Mutating a minibinder against a Hyphomicrobiales response regulator

The starting design is a 65-residue minibinder that lays its fourth strand alongside a strand of the target, a response regulator from Hyphomicrobiales. All structures and outcomes here are computed predictions, with no measurements behind them.

Target: MNALLRLVPAGPPRRAGHIASKTTTEQPGNGHQRPSTVLVVEDEILIRMPVADYLRDCGYRVLEASNAAEAQALFRASEPIEIVFSDVNMPGGMNGFALAQWVRQEYPDVRIILTSGIASTARNAEQVCAEGSFLEKPYSYEALAAHIKRLLAAGV

Starting design: SISLRIEYGGETFVYEREGDAAFVYKEKDPNIALMFQVDEEITDEEEIKEEALEIVKEFAAFMSQ

Folding the sequences together gives this model.
Amino acid sequence: MNALLRLVPAGPPRRAGHIASKTTTEQPGNGHQRPSTVLVVEDEILIRMPVADYLRDCGYRVLEASNAAEAQALFRASEPIEIVFSDVNMPGGMNGFALAQWVRQEYPDVRIILTSGIASTARNAEQVCAEGSFLEKPYSYEALAAHIKRLLAAGV
Amino acid sequence: SISLRIEYGGETFVYEREGDAAFVYKEKDPNIALMFQVDEEITDEEEIKEEALEIVKEFAAFMSQ
């Protein structure tokens, strides 16, 4: 029904997590940092490999999983993972939302970005098909990398 | 870039648009976000607000399960 919608005027982006960033343009600390590890969970290799490669070019250590069970195994066997980037719609017994809940329960400091092939816009399949050219990539790599950077800056 | 705060169901959500992508998360729980693709050619403020509200409703329904 008619929810009361309150909007803040558009302006410069505010940092998530209420980080009180000063004028520092460098990484926190003294610059002796190892790369942060991003786990990419996506069942389609043609979607997974390009985003993983892009994030590696950005300087991240990237682990890949094709399903939730592989992701869980990597958590148990790998060095600490700082961010999970997962598709919501994965075949098998556990989807991306269920994986996210498990990660929050077992590894509460890990940040999670979920992506859905089903956009929340009111597009129907005919509109998508009529556009003809919109099956290339499901998301912007630059926007993803920018958001990852903000999430990591919000932490320790 | 466009950033909106949306009140829904007693919670405050943040919608951030960056290029052709947008992110939605709870203001009090930014460590889990939903990312989705948007048409960056749409700049009408009312259309953006309607899109953001629909996504917030969907995200809120998931987060309450």

Binder residues Asn31, Ala33 and Met35 make backbone hydrogen bonds with target Ile112 and Leu114. On one side, the binder's Phe23 and Tyr25 rest against a target helix at His147, while its Glu16 and Glu18 form salt bridges with target Arg150. On the other, binder Asp29 pairs with target Arg104, and binder Phe62 meets target Phe97. Each design below is made from and compared with the parent, the highest-ranked design up to that point.

1. What does Arg5Tyr/Met35Phe do? Arg5 only grazes target Arg6, whereas Met35 nestles against target Phe85, Tyr139 and Leu144. The design ranks lower. Phe35 keeps those partners and adds target Ile113, and Tyr5 engages target Arg6 and Val8, but Glu18 loses its salt bridge. That loss may outweigh the added packing, though neither mutation can be blamed alone.

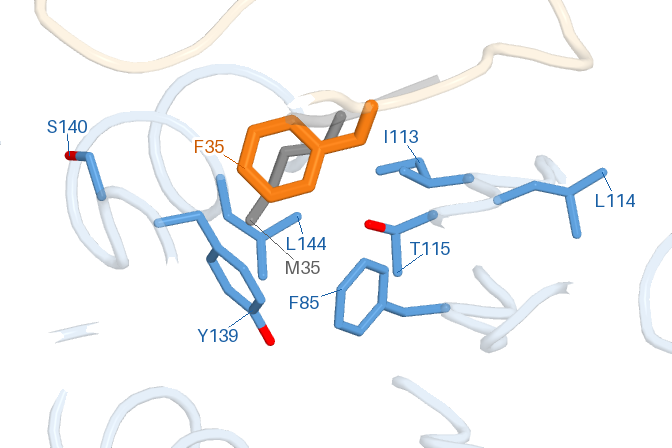
Met35Phe near target Phe85, Tyr139 and Leu144, with the old side chain gray, the new one orange and target residues blue. These views use one predicted model apiece and draw its polar contacts as dashes; some don't hold up in repeat predictions, and the text doesn't count them.

2. How does Phe62Tyr fare, given that Phe62 lies against target Phe97? It is predicted to be harmless, but is not kept. Tyr62 makes the same contact, suggesting that the hydroxyl has room but little to offer.

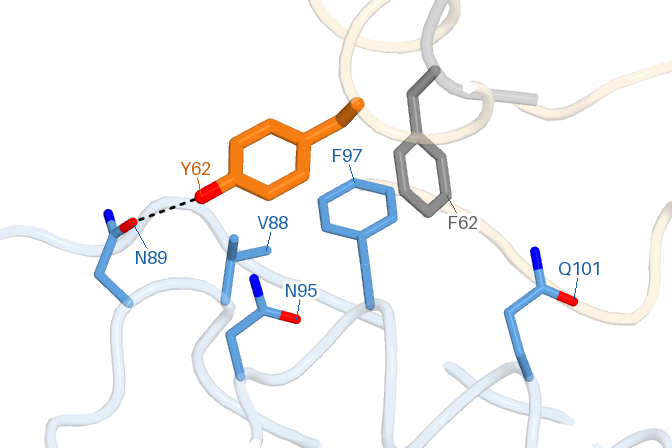
Phe62Tyr beside target Phe97, Val88 and Gln101.

3. What follows from Phe23Tyr/Met35Lys? Phe23 rests on target Ala143 and His147, and Met35 on the hydrophobic patch around target Phe85. The design ranks far lower and has no reliable predicted placement. Burying lysine's charge among nonpolar side chains is a plausible cause, although the new hydroxyl at 23 could contribute.

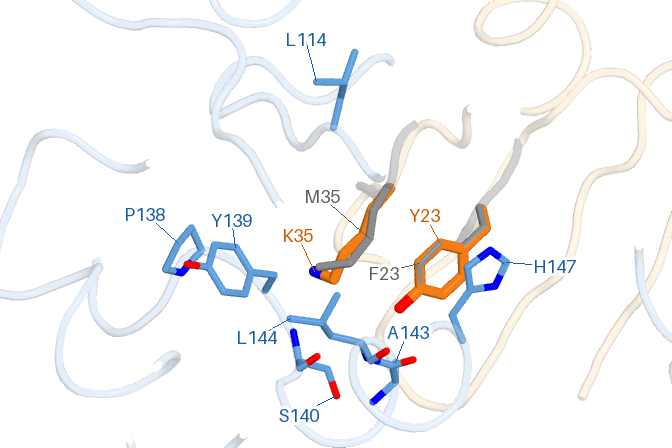
Met35Lys and Phe23Tyr, laid onto the parent's pose, near target Tyr139, Leu144 and His147.

4. Does Tyr8Leu/Gln37Asn change the ranking? Tyr8 has no lasting target contact, and Gln37 brushes target Arg123 and Lys137 through Tyr139. The design ranks about level, so the parent stays. Leu8 makes no steady contact either, while Asn37 hydrogen-bonds to the backbone of target Pro138. Such a bond may simply replace one to water.

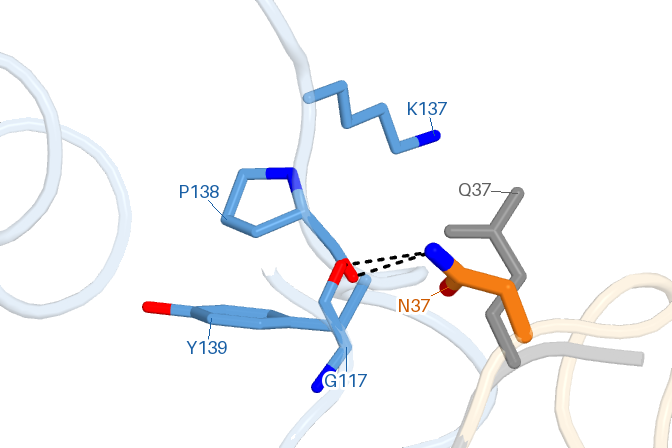
Gln37Asn beside target Lys137, Pro138 and Tyr139.

5. What about Glu7Gln/Pro30Leu? Glu7 has no regular partner on the target, and Pro30, in a loop, skims target Leu151. The design ranks far lower. Leu30 only grazes target Arg111 and Leu151, and the binder shifts, with Asn31 gaining hydrogen bonds to target Pro108 and Arg111. Proline may have held the loop in shape ahead of the pairing strand, but its role is not isolated.

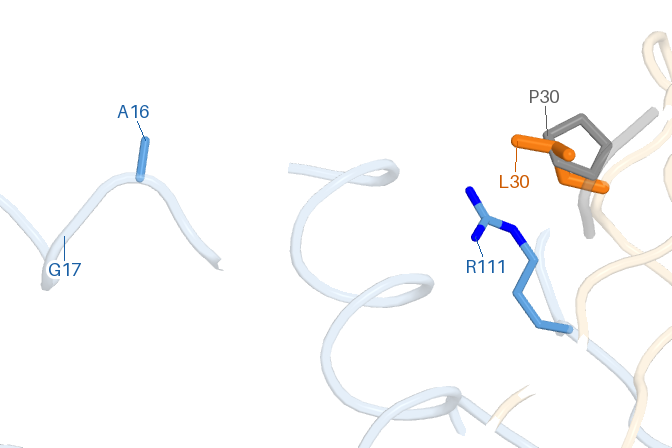
Pro30Leu near target Arg111, Ala16 and Gly17.

6. Where does Leu34Met/Phe62Leu rank? Leu34 sits on target Leu114, and Phe62 on target Phe97. The design ranks higher and becomes the parent. Met34 reaches target Val88 and Ser116 as well as Leu114, while Leu62 only brushes Phe97. Flexible methionine may fit this surface better, perhaps using room freed by the smaller residue at 62.

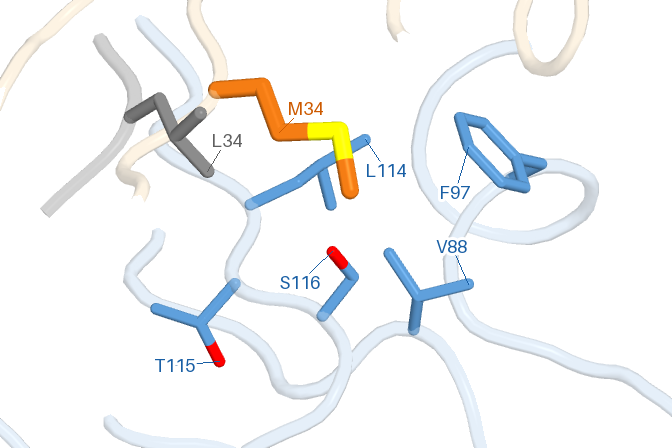
Leu34Met among target Val88, Phe97, Leu114 and Ser116.

7. What is the effect of Glu16Lys, where Glu16 forms a salt bridge with target Arg150? The mutation is predicted to be harmful. Lys16 finds no steady partner. The reversal removes an attraction and probably adds repulsion from the arginine.

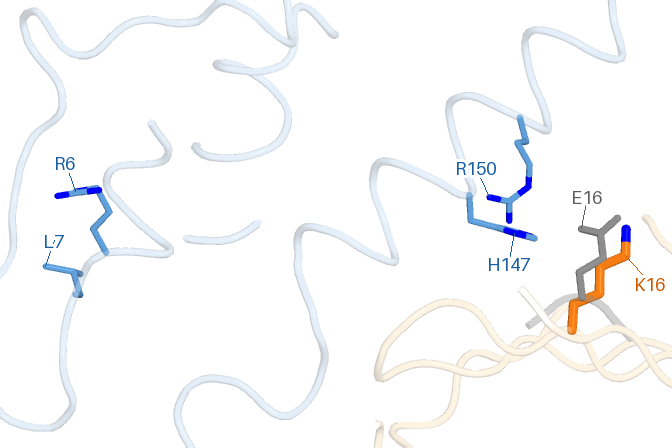
Glu16Lys near target His147 and Arg150.

8. How does Ser3Glu compare, with Ser3 just brushing target Leu7? The ranking is essentially unchanged, and serine stays. Glu3 only grazes target Val8, so its charge seems to have little to act on.

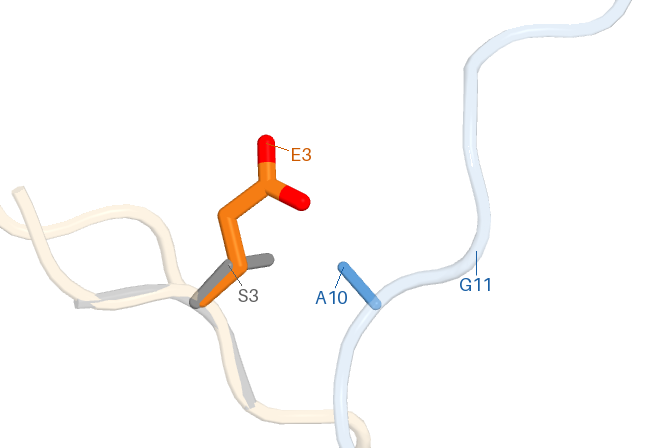
Ser3Glu near target Ala10 and Gly11, with the old binder laid onto the new pose.

9. What comes of Ser3Ile/Met35Ile? Ser3 is at the fringe, while Met35 contacts target Phe85, Tyr139 and Leu144. The pair is predicted to be harmless and is not carried forward. Ile3 skims the target's N-terminal stretch, and Ile35 keeps the backbone pairing while resting on target Ile113, Thr115 and Tyr139. The site apparently accepts another aliphatic shape.

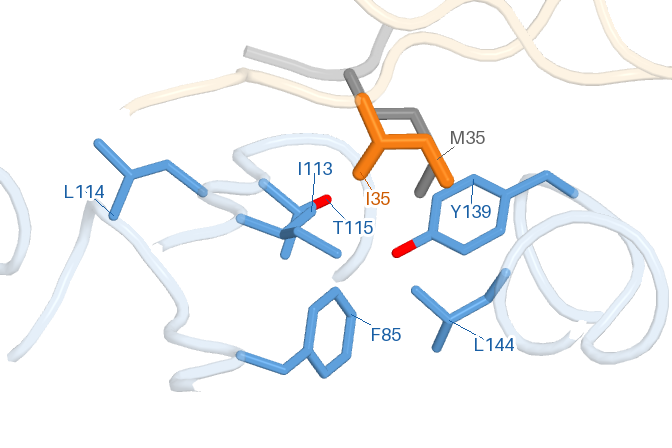
Met35Ile among target Phe85, Ile113, Thr115 and Tyr139.

10. What does Ala60Val do in the binder's helix, where Ala60 has no steady target contact? It is predicted to be helpful and joins the parent. Val60 has no such contact either, so the interface does not explain the gain. Better packing within the binder is one possibility.

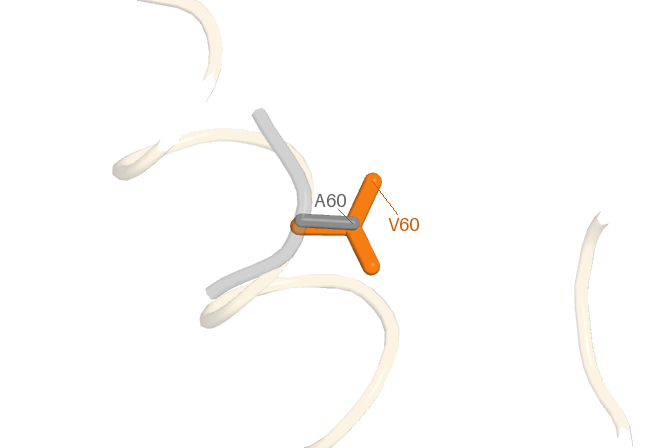
Ala60Val, with no target residue close enough to be drawn.

11. How does Ala21Leu/Ala33Gln fare? Ala21, on the third strand, grazes target Ala143, and Ala33 pairs through its backbone with target Ile112 and Leu114. The design ranks higher and is the new parent. Leu21 covers target Tyr139, Ala143 and Leu144, while Gln33 keeps the pairing and hydrogen-bonds to target His147. Either or both may supply the gain, which comes even though Glu16 loses its salt bridge.

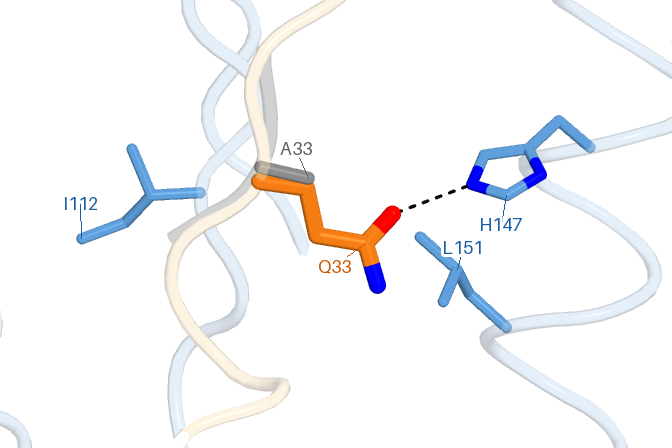
Ala33Gln beside target Ile112, His147 and Leu151.

12. What happens with Ser3Arg/Gln37Pro? Ser3 now has no steady contact, and Gln37 hydrogen-bonds to the backbone of target Pro138. The design ranks about the same and is set aside. Arg3 brushes target Arg6, Pro37 gives up the hydrogen bond, and Glu16 regains its salt bridge. As in design 4, the bond from position 37 seems to matter little.

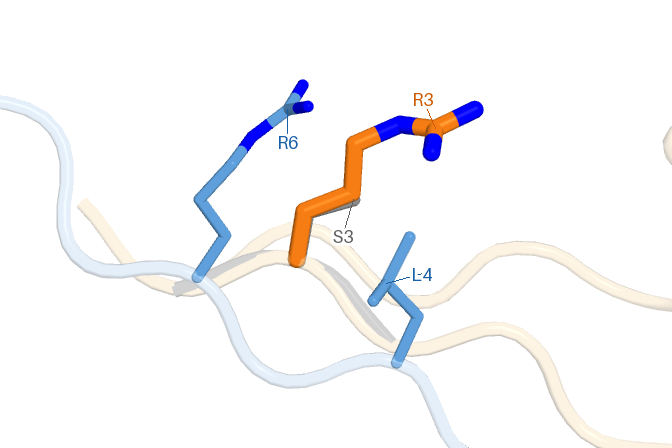
Ser3Arg near target Leu4 and Arg6, with the old binder laid onto the new pose.

13. Where does Leu21Gln/Leu62Glu land? Leu21 covers target Tyr139, Ala143 and Leu144, and Leu62 now sits on target Phe97. The design ranks lower. Gln21 no longer reaches Leu144, and although Glu62 still meets Phe97, binder Met34 loses its contact with that ring. Both mutations put polar groups on largely nonpolar surfaces, so either could be costly.

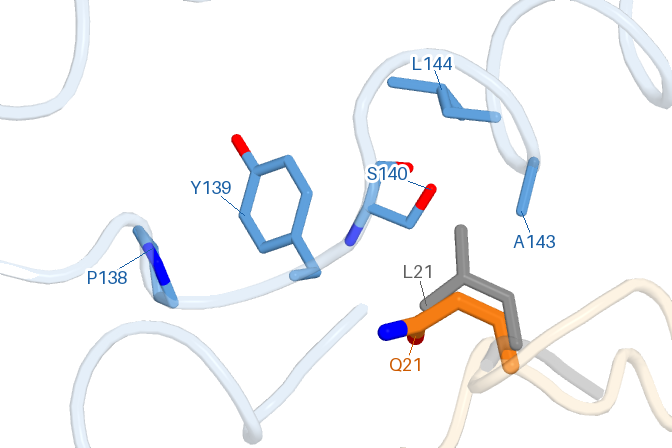
Leu21Gln near target Tyr139, Ala143 and Leu144.

14. What does Gln33Gly/Lys49Leu do? Gln33 bonds to the target's strand and to its His147, while Lys49, in the binder's helix, has no lasting contact. The pair is predicted to be harmful. Gly33 keeps the backbone bonds but loses His147, and Leu49 picks up target Leu5. The missing side chain and glycine's poor strand propensity are likely causes, though Leu49 is not cleared.

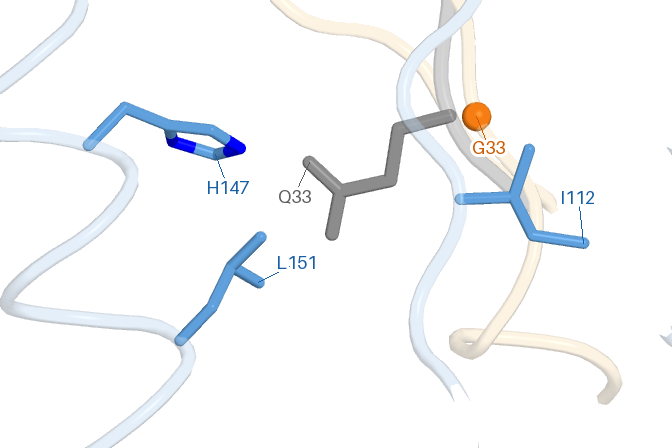
Gln33Gly beside target Ile112, His147 and Leu151.

15. What about Arg5Ala/Leu21Glu? Arg5 has no steady partner on the target, and Leu21 lies across target Tyr139, Ala143 and Leu144. The design ranks far lower. Ala5 touches target Val8, and Glu21 gains a hydrogen bond to the backbone of target Ser140 but leaves Leu144. Together with design 13, this suggests that position 21 prefers a nonpolar side chain. However, design 1 also replaces Arg5 and ranks lower, so that residue may matter too.

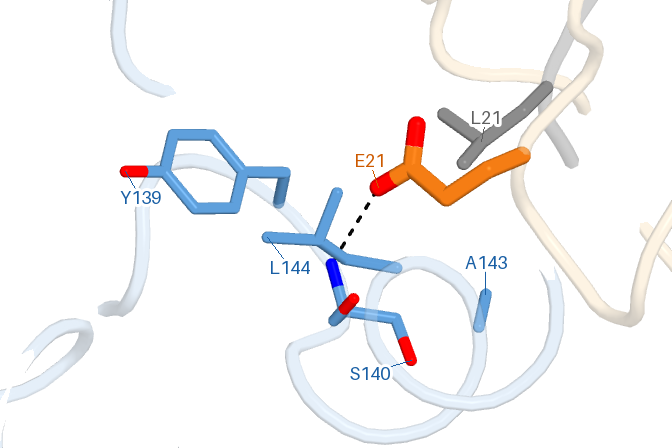
Leu21Glu near target Tyr139, Ser140, Ala143 and Leu144.

16. Does Leu4Ile make a difference, given that Leu4 has no steady target contact? The mutation is predicted to be harmless, and the parent stands. Ile4 rests on target Leu7, but this N-terminal stretch may be too mobile to offer much grip.

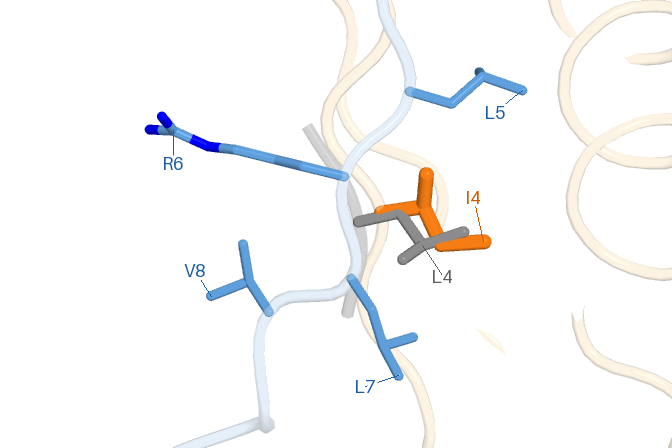
Leu4Ile near target Leu5, Arg6, Leu7 and Val8.

17. How does Asn31Phe fare? Asn31 lies against target Arg111 and hydrogen-bonds to the backbones of target Pro108 and Ile112. The ranking holds level, so asparagine stays. Phe31 loses the Pro108 bond, keeps the Ile112 pairing and touches target Arg104, Asp109 and Arg111. Added packing may offset the lost bond.

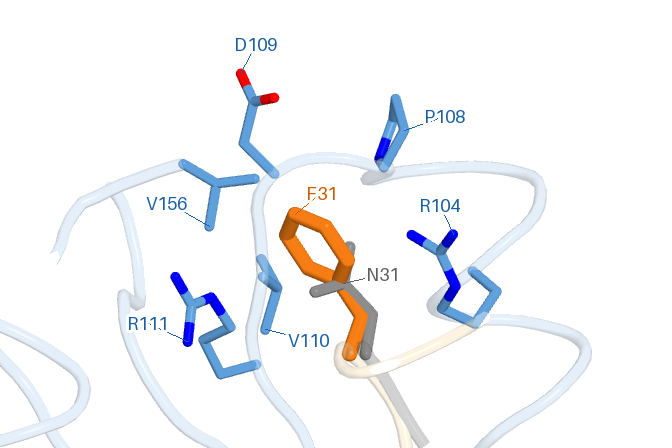
Asn31Phe among target Arg104, Pro108, Asp109 and Arg111.

18. What results from Ser3Ile/Asn31Trp? Ser3 has no regular partner, and Asn31 meets target Pro108, Arg111 and Ile112. The design ranks alongside the parent without replacing it. Ile3 skims the target's N-terminus, and Trp31 leans on target Arg104 while still pairing with Ile112. That backbone bond is common to all three residues tried at 31, which may explain the tolerance.

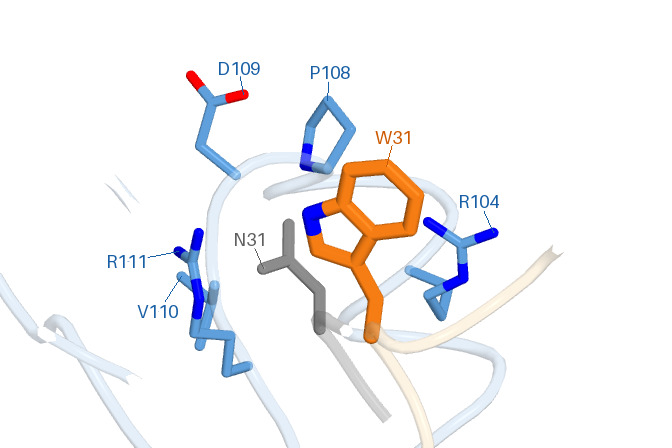
Asn31Trp near target Arg104, Pro108 and Arg111.

19. What does Glu16Asp/Phe23Glu do? Glu16 now rests on target His147, and Phe23 on target Ile113, Leu144 and His147. The design ranks far lower, and no dependable pose emerges. Putting a carboxylate where a ring covered hydrophobic residues is the likelier cause, though the shorter side chain at 16 is not tested alone.

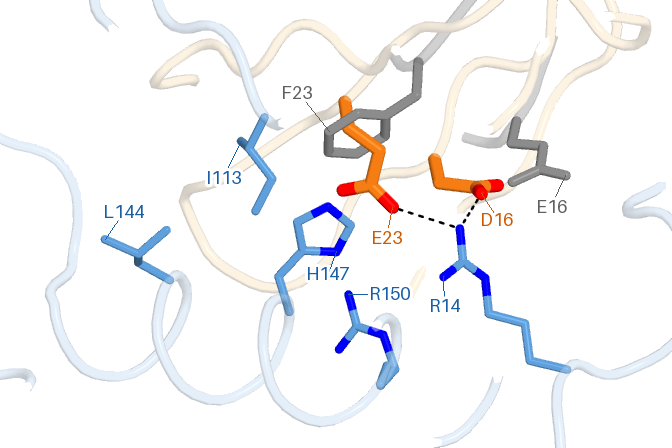
Phe23Glu and Glu16Asp near target Ile113, Leu144, His147 and Arg150.

The best design overall is design 11, which carries Ala21Leu/Ala33Gln/Leu34Met/Ala60Val/Phe62Leu. It ranks far higher than the start and has a confidently predicted interface.

Final design: SISLRIEYGGETFVYEREGDLAFVYKEKDPNIQMMFQVDEEITDEEEIKEEALEIVKEFVALMSQ

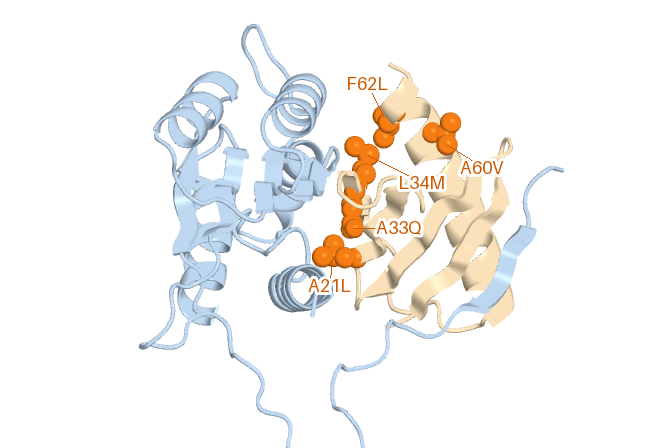
The final complex, with the target pale blue, the binder pale orange and side chains that differ from the start as orange spheres.

The predictions favor a binder that pairs its backbone with target Ile112 and Leu114 through positions 31, 33 and 35, with nonpolar side chains on both sides. Binder Leu21, Phe23 and Met35 cover the patch around target Phe85, Ile113, Tyr139 and Leu144, and isoleucine also appears acceptable at 35. Binder Met34, Leu62 and Met63 gather around target Phe97. At the rim, the favored design has Gln33 reaching target His147 and acidic residues at 16, 18 and 29 near target Arg150 and Arg104. Valine is preferred to alanine at 60, while positions 3, 31 and 37 look tolerant.

The predictions disfavor lysine at 16. On the less direct evidence of paired mutations, they also argue against polar or charged replacements at 21, 23, 35 and 62, glycine at 33, and replacing Pro30 or Arg5. Extra contacts with the target's N-terminal stretch bring no evident predicted benefit.